Interviewer: The target is bacterial translation initiation factor IF-3: MQRRPKAYKSRSIPEPTVRTNEEIRVKEVRLVGPDGAMIGIVPIAVALEKADEHDLDLVEISPNANPPVCKVLDYGKYLYEIQRREKLNRKKQHNVEVREIRFKPVTATHDLQTKLKKAQEFLDNGDKVKFTILFHGRQLVYKDNGGKLLTEVFEMLGGEEKVKIDKSIGMEGYNRMTMIVQNNK

The starting minibinder is: DEAIFRALLAEMQEIRREMRRLRRSGRYTKKVRRALFRAYMAAYKALYARGGANEETADLRSEAIELAAQ

In silico complex, binder last:
């Protein structure tokens, strides 16, 4: 049975964001009708009845208000519009994450290919990838090998034809060598 | 814990199948669509609260939202 990476799982999974109908456990709400008209502060039972009359849902659109603001609307269409706006915002705002992949100064070929597969998945998702070589103690004598490793990683990802260097190979602090790349184009 | 996750996941999948079946048969009315979608989201919320949300359930959620908007 394959297990999904913890970090990937937690970041791709949308939270429930709103309470609806019987989930709304307050005595009173500020009710907005289906046409957008402010009806006023009513008992929760009245708000639920209003939603039922229109064959719609009661959705808590402002839970932090006092009393909470609820609107009579189609819950499915409400979530669809949120989902659509989030997709458009990701495209326009370039909400690019920087994903870190760490190497030892001497990395076996199998481990390298495994990490490069993960790097390619992040790049395909539109994220930047930061490659970090961690040197511990006397491993700093292998600094030149670290540079060669990161150059090899760049070429194995497809070189300049497929990836763009966002931050060139260099030391970050006293014990880390880093390179940041993103998809070209 | 795993058995409960599988039961909730199966419920989400069954509801999605029913939504599709009714849509194909022309019986996917607004009232039926809303009732099924409410049940679907309740199952998703229960699964999320138990820490069982993953890529599959996120994909199912996204599909159901699109079906509910149609």
């Amino acid at each position: 049975m394959q297990r999904r990476p913890k970090a990937y799982k937690s970041r791709s999974i949308p939270e429930p964001t709103v309470r609806t109908n019987e989930e709304i456990r307050v005595k009173e709400v500020r009710l907005v009708g289906p046409d957008g008209a402010m009806i006023g502060i009513v008992p929760i039972a009245v708000a639920l009845e209003k939603a039922d009359e229109h064959d719609l849902d009661l959705v808590e659109i402002s839970p932090n208000a006092n009393p909470p603001v609820c609107k009579v609307l189609d819950y499915g269409k409400y979530l669809y519009e949120i989902q659509r706006r989030e997709k458009l915002n990701r495209k326009k705002q370039h909400n690019v994450e920087v994903r870190e992949i760490r190497f030892k100064p001497v990395t076996a070929t199998h481990d390298l290919q495994t990490k490069l597969k993960k790097a390619q998945e992040f790049l395909d998702n539109g994220d930047k990838v930061k490659f970090t070589i961690l040197f511990h103690g006397r491993q700093l004598v292998y600094k030149d090998n670290g540079g060669k490793l990161l150059t090899e990683v760049f070429e194995m990802l497809g070189g300049e034809e497929k990836v763009k260097i966002d931050k060139s190979i260099g030391m970050e602090g006293y014990n880390r060598m880093t390179m940041i790349v993103q998809n070209n184009k | 814990d795993e058995a409960i996750f599988r039961a909730l996941l199966a419920e989400m999948q069954e509801i999605r199948r029913e939504m599709r079946r009714l849509r194909r048969s022309g019986r996917y009315t607004k009232k039926v669509r809303r009732a099924l979608f409410r049940a679907y989201m309740a199952a998703y919320k229960a699964l999320y609260a138990r820490g069982g949300a993953n890529e599959e359930t996120a994909d199912l959620r996204s599909e159901a939202i699109e079906l509910a908007a149609q």

Designer: Every structure and binding outcome discussed here is a computational prediction, not a measurement.

Interviewer: Would R27E with R61F in the binder count as an affinity-maturing change?

Designer: No, predicted affinity stays flat. Loop position 27 makes no steady target contact with either charge, and phenylalanine at 61, in helix 3, rests against target P14 as arginine does. Binder M41 loses its contact with target Y75. The starting design remains the reference, the best so far, on which the next candidate is built.

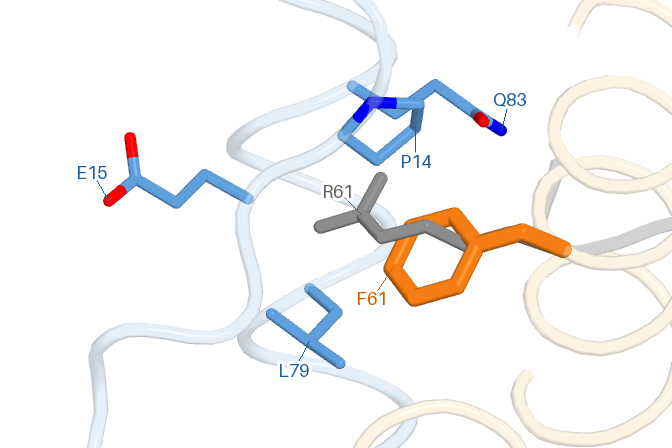
R61F near target P14, E15, L79 and Q83, with the old side chain gray, the new one orange and target residues blue. These views use one predicted model apiece and draw its polar contacts as dashes; only those that persist from model to model count as bonds in the text.

Interviewer: How does binding shift, if at all, with K30R, K31R and A58D?

Designer: It shifts upward in the prediction. Both helix 2 lysines only graze the target, whereas R30 lies against target D55 and L56, hydrogen-bonding to the D55 backbone, and R31 forms a salt bridge with D55. In helix 3, position 58 trades contact with target P14 for packing and a hydrogen bond with target Y8. Arginine's broad, donor-rich tip plausibly suits the acidic patch, but the binder also repositions, and no substitution is isolated. All three enter the reference.

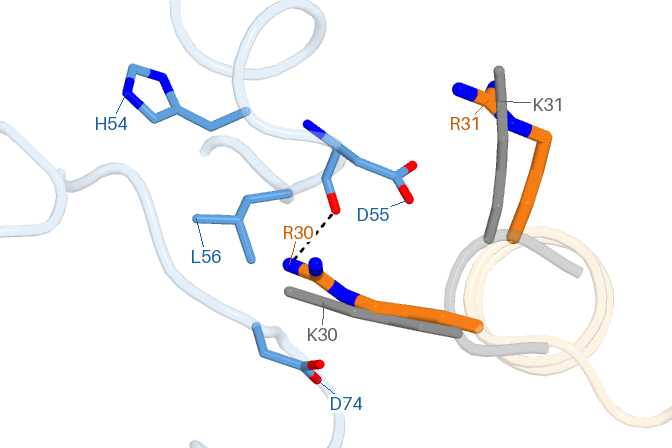
K30R and K31R beside target H54, D55, L56 and D74.

Interviewer: Suppose E56R and L60I are present. Is this a poorer binder?

Designer: Yes, it is predicted to be poorer. Neither helix 3 position holds a steady target contact before or after, so the contacts don't explain the loss.

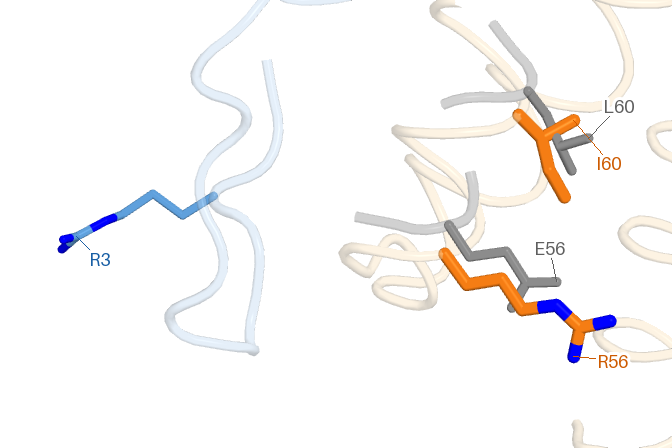
E56R and L60I, with target R3.

Interviewer: Would D58K with R61F mature affinity?

Designer: No, it erodes predicted affinity. Position 58 gives up its hydrogen bond and packing with target Y8, and position 61 leaves target I13. Both new side chains merely brush the target, and a new contact between binder Y44 and target P16 apparently doesn't compensate.

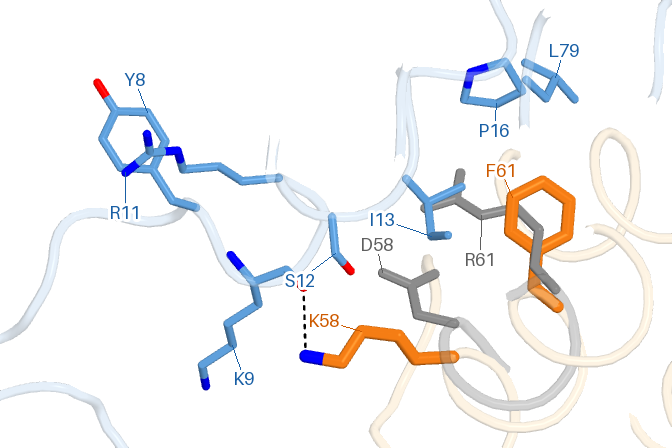
D58K and R61F near target Y8, S12, I13 and L79.

Interviewer: Can you tell me how binding shifts with Y48S, E55W and D58T?

Designer: Modelled binding shifts downward. In helix 2, the Y48 ring against target P16 and T17 gives way to a serine hydrogen-bonded to target E15. Positions 55 and 58 both leave target Y8, and the binder settles differently, with W55 against another target patch that includes I101 and F122. New contacts need not mean a better design.

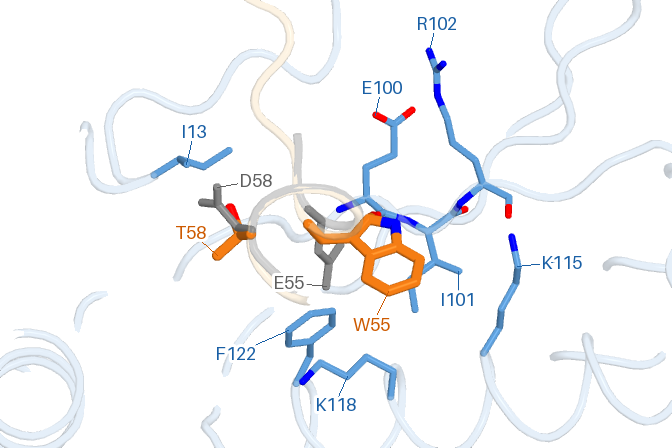
E55W and D58T with target I13, E100, I101 and F122, the old binder overlaid on the new pose.

Interviewer: Suppose the candidate carries R34T, G51A and E66D. Does it bind more poorly?

Designer: Yes, far more poorly by prediction, with no reliable placement on the target. In the reference, R34 in helix 2 pairs with target D55 and D57 and hydrogen-bonds to the backbone of D55 and L56. Loop residue G51 skims target P5, and E66 in helix 3 touches target Y80. Losing the arginine network is my main suspect, though three things change together.

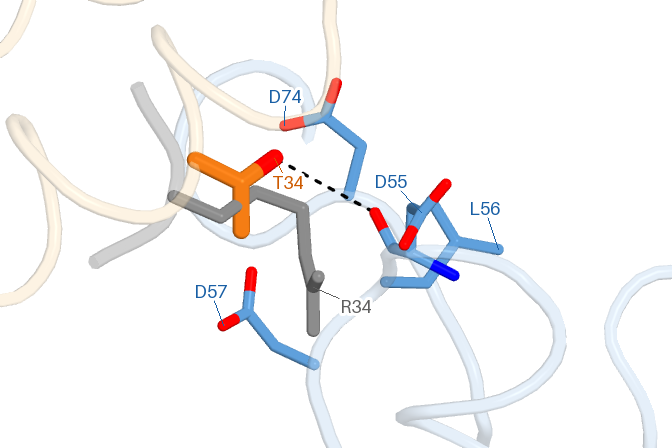
R34T beside target D55, L56, D57 and D74.

Interviewer: Would F37Y alone be affinity-maturing?

Designer: No, it sharply erodes predicted affinity. F37, in helix 2, sits against target Y75, G76 and L79, while the tyrosine candidate has no dependable pose. Only a hydroxyl is added, so I infer that this snug, nonpolar site has no room or partner for it.

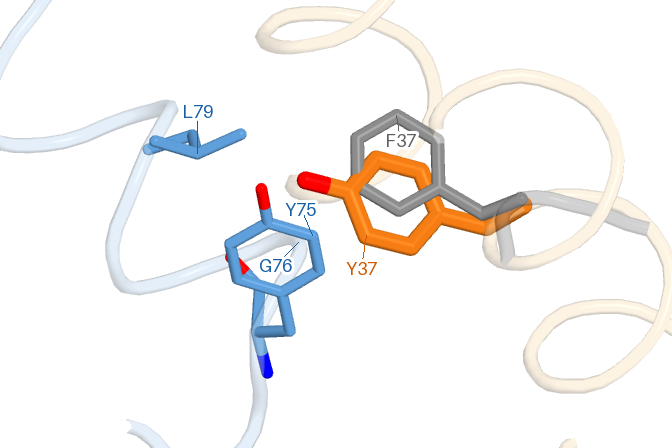
F37Y overlaid on the earlier pose, with target Y75, G76 and L79.

Interviewer: And how does binding shift with F37Q?

Designer: Far downward, as computed, and again the binder's position is uncertain. Glutamine is smaller than phenylalanine, so crowding alone can't cover both results. Each substitution brings a polar group to a site that seems to want a hydrophobic one.

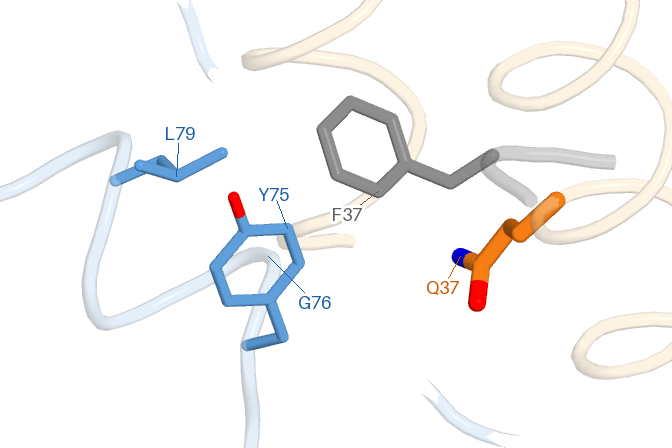
F37Q with target Y75, G76 and L79.

Interviewer: Suppose E2R, D58K and R61L are present. Is the binder poorer?

Designer: No, it is expected to bind about as well, so the reference stays. Position 2, in helix 1, has no steady target contact either way. K58 exchanges target Y8 for I13 and sits near the like charges of target R4 and R99, while position 61 lets go of I13. Binder Y44 picks up target P16. The D58 hydrogen bond therefore seems dispensable in some combinations.

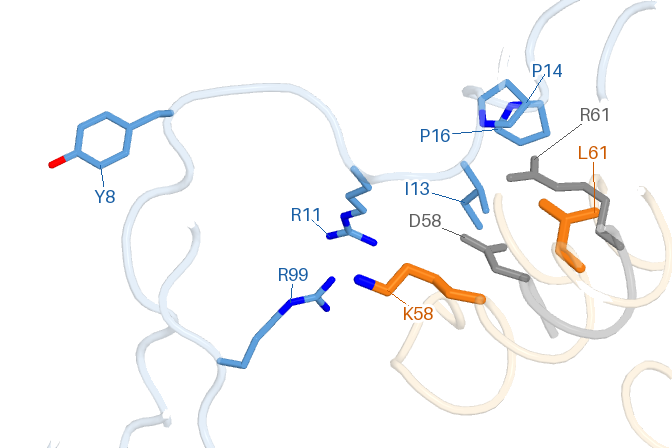
D58K and R61L near target Y8, I13, P16 and R99.

Interviewer: Would R34T, Y48F and E56L together mature affinity?

Designer: No, predicted affinity erodes severely. Short, uncharged T34 keeps none of arginine's contacts with target D55, L56 and D57. The binder moves, with F48 meeting target E15 instead of P16 and T17, binder L56 reaching target P5, and F37 losing target L79. Both candidates containing R34T fare very badly, which implicates it without isolating it.

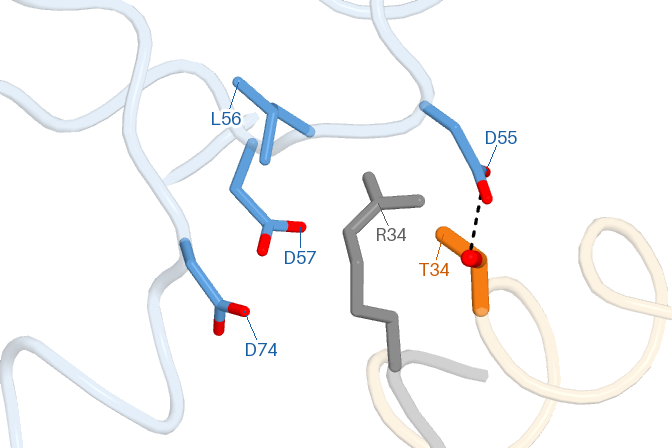
R34T with target D55, L56, D57 and D74.

Interviewer: What shift, if any, comes with R31A, F37D and A53Y?

Designer: A large downward one in predicted binding, with no trustworthy pose. R31A removes a salt bridge to target D55, F37D puts a charge where the ring meets target Y75, G76 and L79, and A53Y enlarges a loop residue that grazes target Y8. Given the other results at 37, F37D may be enough to explain it.

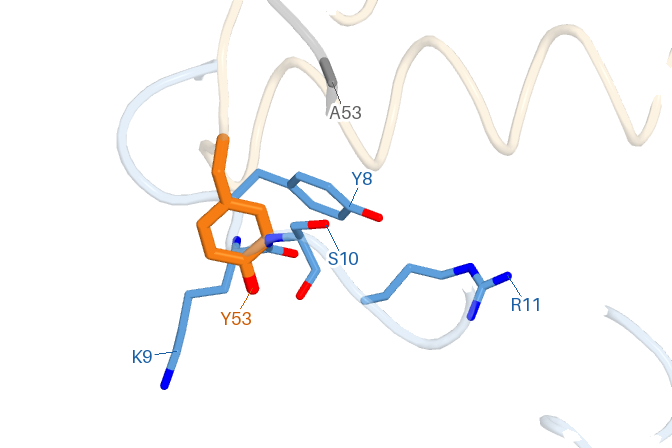
A53Y overlaid on the earlier pose, with target Y8, K9, S10 and R11.

Interviewer: Suppose K45F is the only substitution. Is that a poorer binder?

Designer: Yes, a much poorer one in the prediction, and it can't be placed with confidence. K45, in helix 2, forms a salt bridge with target E23 and a hydrogen bond to the backbone of target V18. Phenylalanine can do neither, which suggests this site needs a charged hydrogen-bond donor.

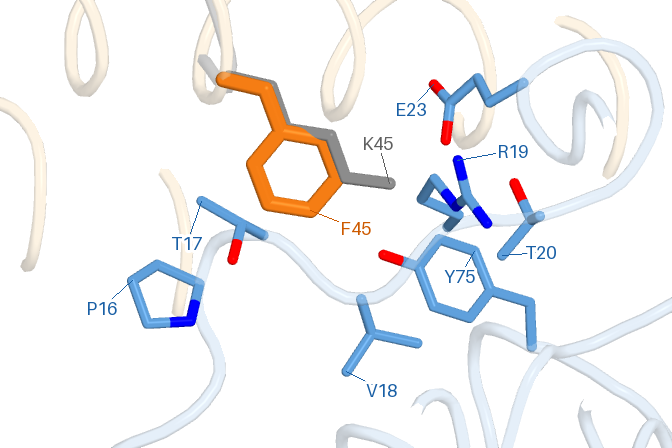
K45F overlaid on the earlier pose, with target T17, V18, E23 and Y75.

Interviewer: Would M41F be considered affinity-maturing?

Designer: No, it erodes computed affinity. This helix 2 methionine lies against target Y75 and L79, and phenylalanine keeps both and adds target P16. The contacts don't account for the decline, though a flexible chain may fit better than a rigid ring.

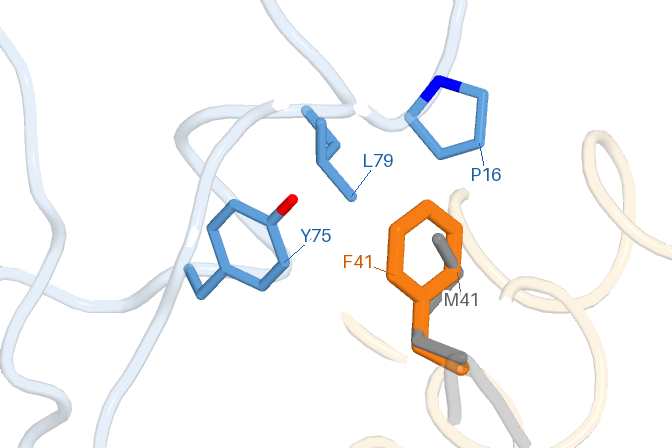
M41F with target P16, Y75 and L79.

Interviewer: How does binding shift, if at all, with E14R and R16H?

Designer: Predicted binding shifts upward, and this candidate becomes the reference. Neither helix 1 position has a steady target contact before or after. Elsewhere, binder R38 switches its salt bridge from target D57 to E22, but that doesn't clearly explain the gain.

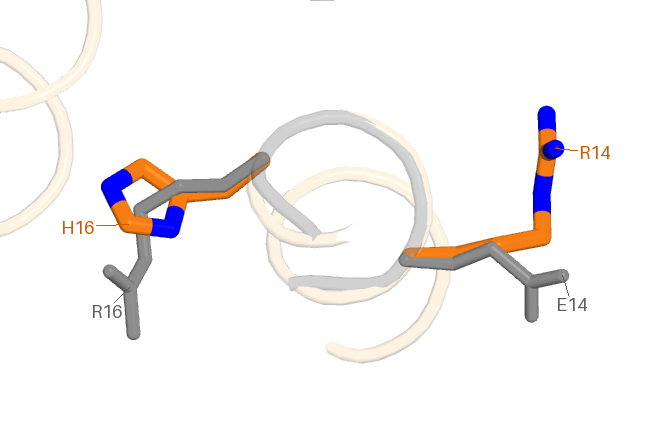
E14R and R16H, the old binder overlaid on the new pose, with no target residue close enough to draw.

Interviewer: Suppose A42L and A49R are added. Does the binder become poorer?

Designer: No, it is predicted to be better, and both carry forward. Neither helix 2 alanine steadily engages the target, whereas L42 leans on target E23 and R49 forms a salt bridge with it. Longer side chains seem to help by surrounding the glutamate that binder K45 already holds, though their shares can't be separated.

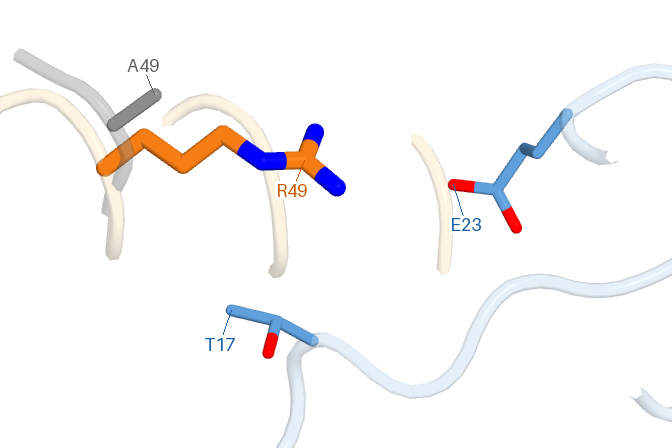
A49R with target T17 and E23.

Interviewer: Would R20L mature affinity?

Designer: Yes, it matures predicted affinity and joins the reference. Neither arginine nor leucine at this helix 1 position makes a lasting target contact. An effect on the binder's own fold is possible, but the contacts give no explanation.

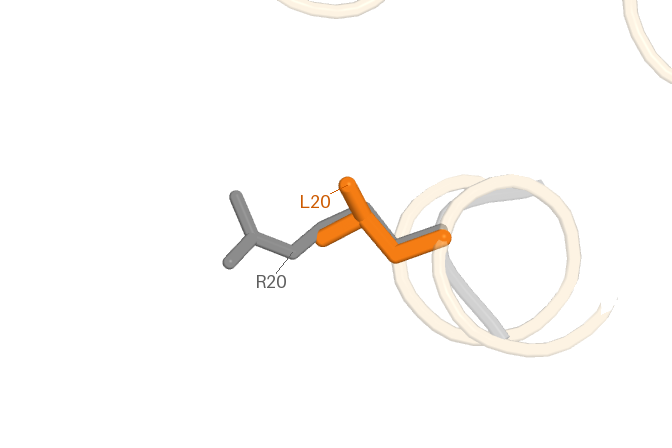
R20L, with no target residue close enough to draw.

Interviewer: Can you tell me how binding shifts with F5I, D58R and D59R?

Designer: It shifts steeply downward in the model. Position 5, in helix 1, loses a faint touch on target R3, position 58 loses target Y8, and 59 has no steady contact either way. The binder moves, parting R33 from target D74 and M41 from target Y75. Two charge reversals may sit badly beside the target's basic N-terminal stretch, although lysine at 58 is tolerated in one earlier combination.

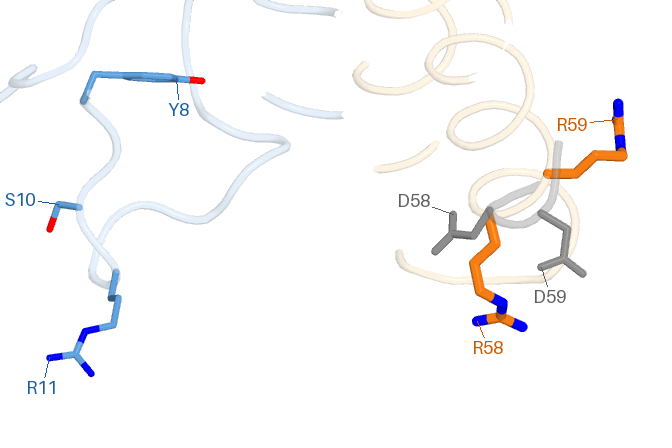
D58R and D59R near target Y8, S10 and R11.

Interviewer: Suppose F5I comes with E66P. Is the binder poorer then?

Designer: Yes, poorer by prediction. I5 again lacks a steady contact, and P66 still touches target Y80, but binder R49, S62 and I65 lose contacts with target E23, Q83 and I13, respectively. Proline lacks the backbone hydrogen-bond donor a helix uses, so it may distort helix 3, though F5I could contribute.

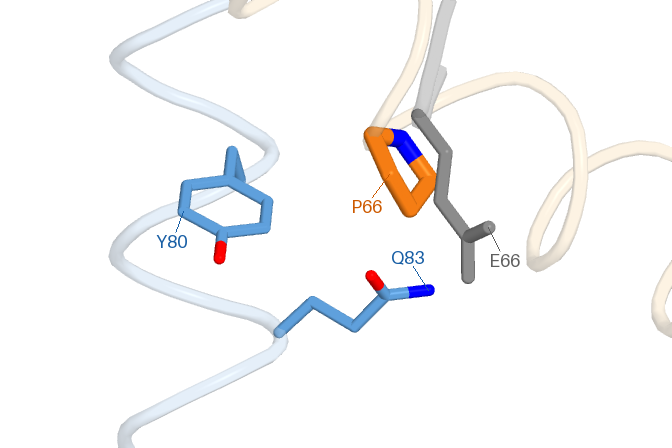
E66P with target Y80 and Q83.

Interviewer: Which design is best overall?

Designer: The reference carrying E14R, R16H, R20L, K30R, K31R, A42L, A49R and A58D. It is predicted to bind far better than the start, with a confidently modelled interface: DEAIFRALLAEMQRIHREMLRLRRSGRYTRRVRRALFRAYMLAYKALYRRGGANEETDDLRSEAIELAAQ

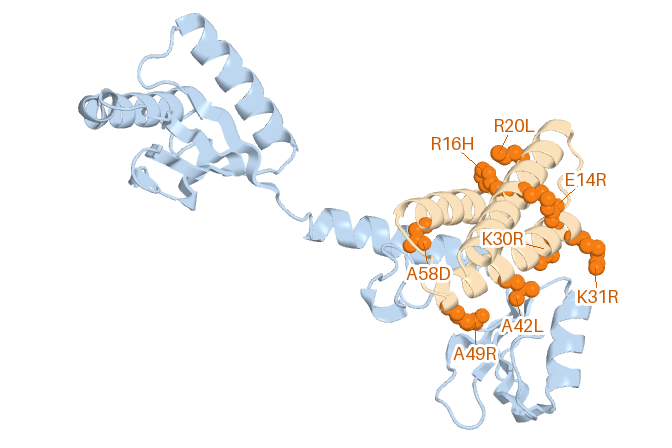
The whole final complex, with the target pale blue, the binder pale orange and side chains that differ from the start as orange spheres.

Interviewer: So what does this target want from a binder?

Designer: The predictions favor a helix 2 with a hydrophobic middle between two positive clusters. Binder arginines 30, 31, 33, 34 and 38 meet target D55, D57 and D74. Phenylalanine at 37 and flexible methionine at 41 cover target Y75 and L79. Binder L42, K45 and R49 then gather around target E23, with Y48 against target P16 and T17.

In helix 3, the favored design has polar D58, R61 and S62 hydrogen-bonding to target Y8, S10, S12 and Q83, and nonpolar I65 and A69 against target Y80. Helix 1 substitutions can help without direct contact.

The predictions argue most clearly against polar groups at binder position 37 and phenylalanine at 41 or 45. Less certainly, since these come only in combinations, they disfavor giving up R34, placing arginines at both 58 and 59, and putting proline at 66.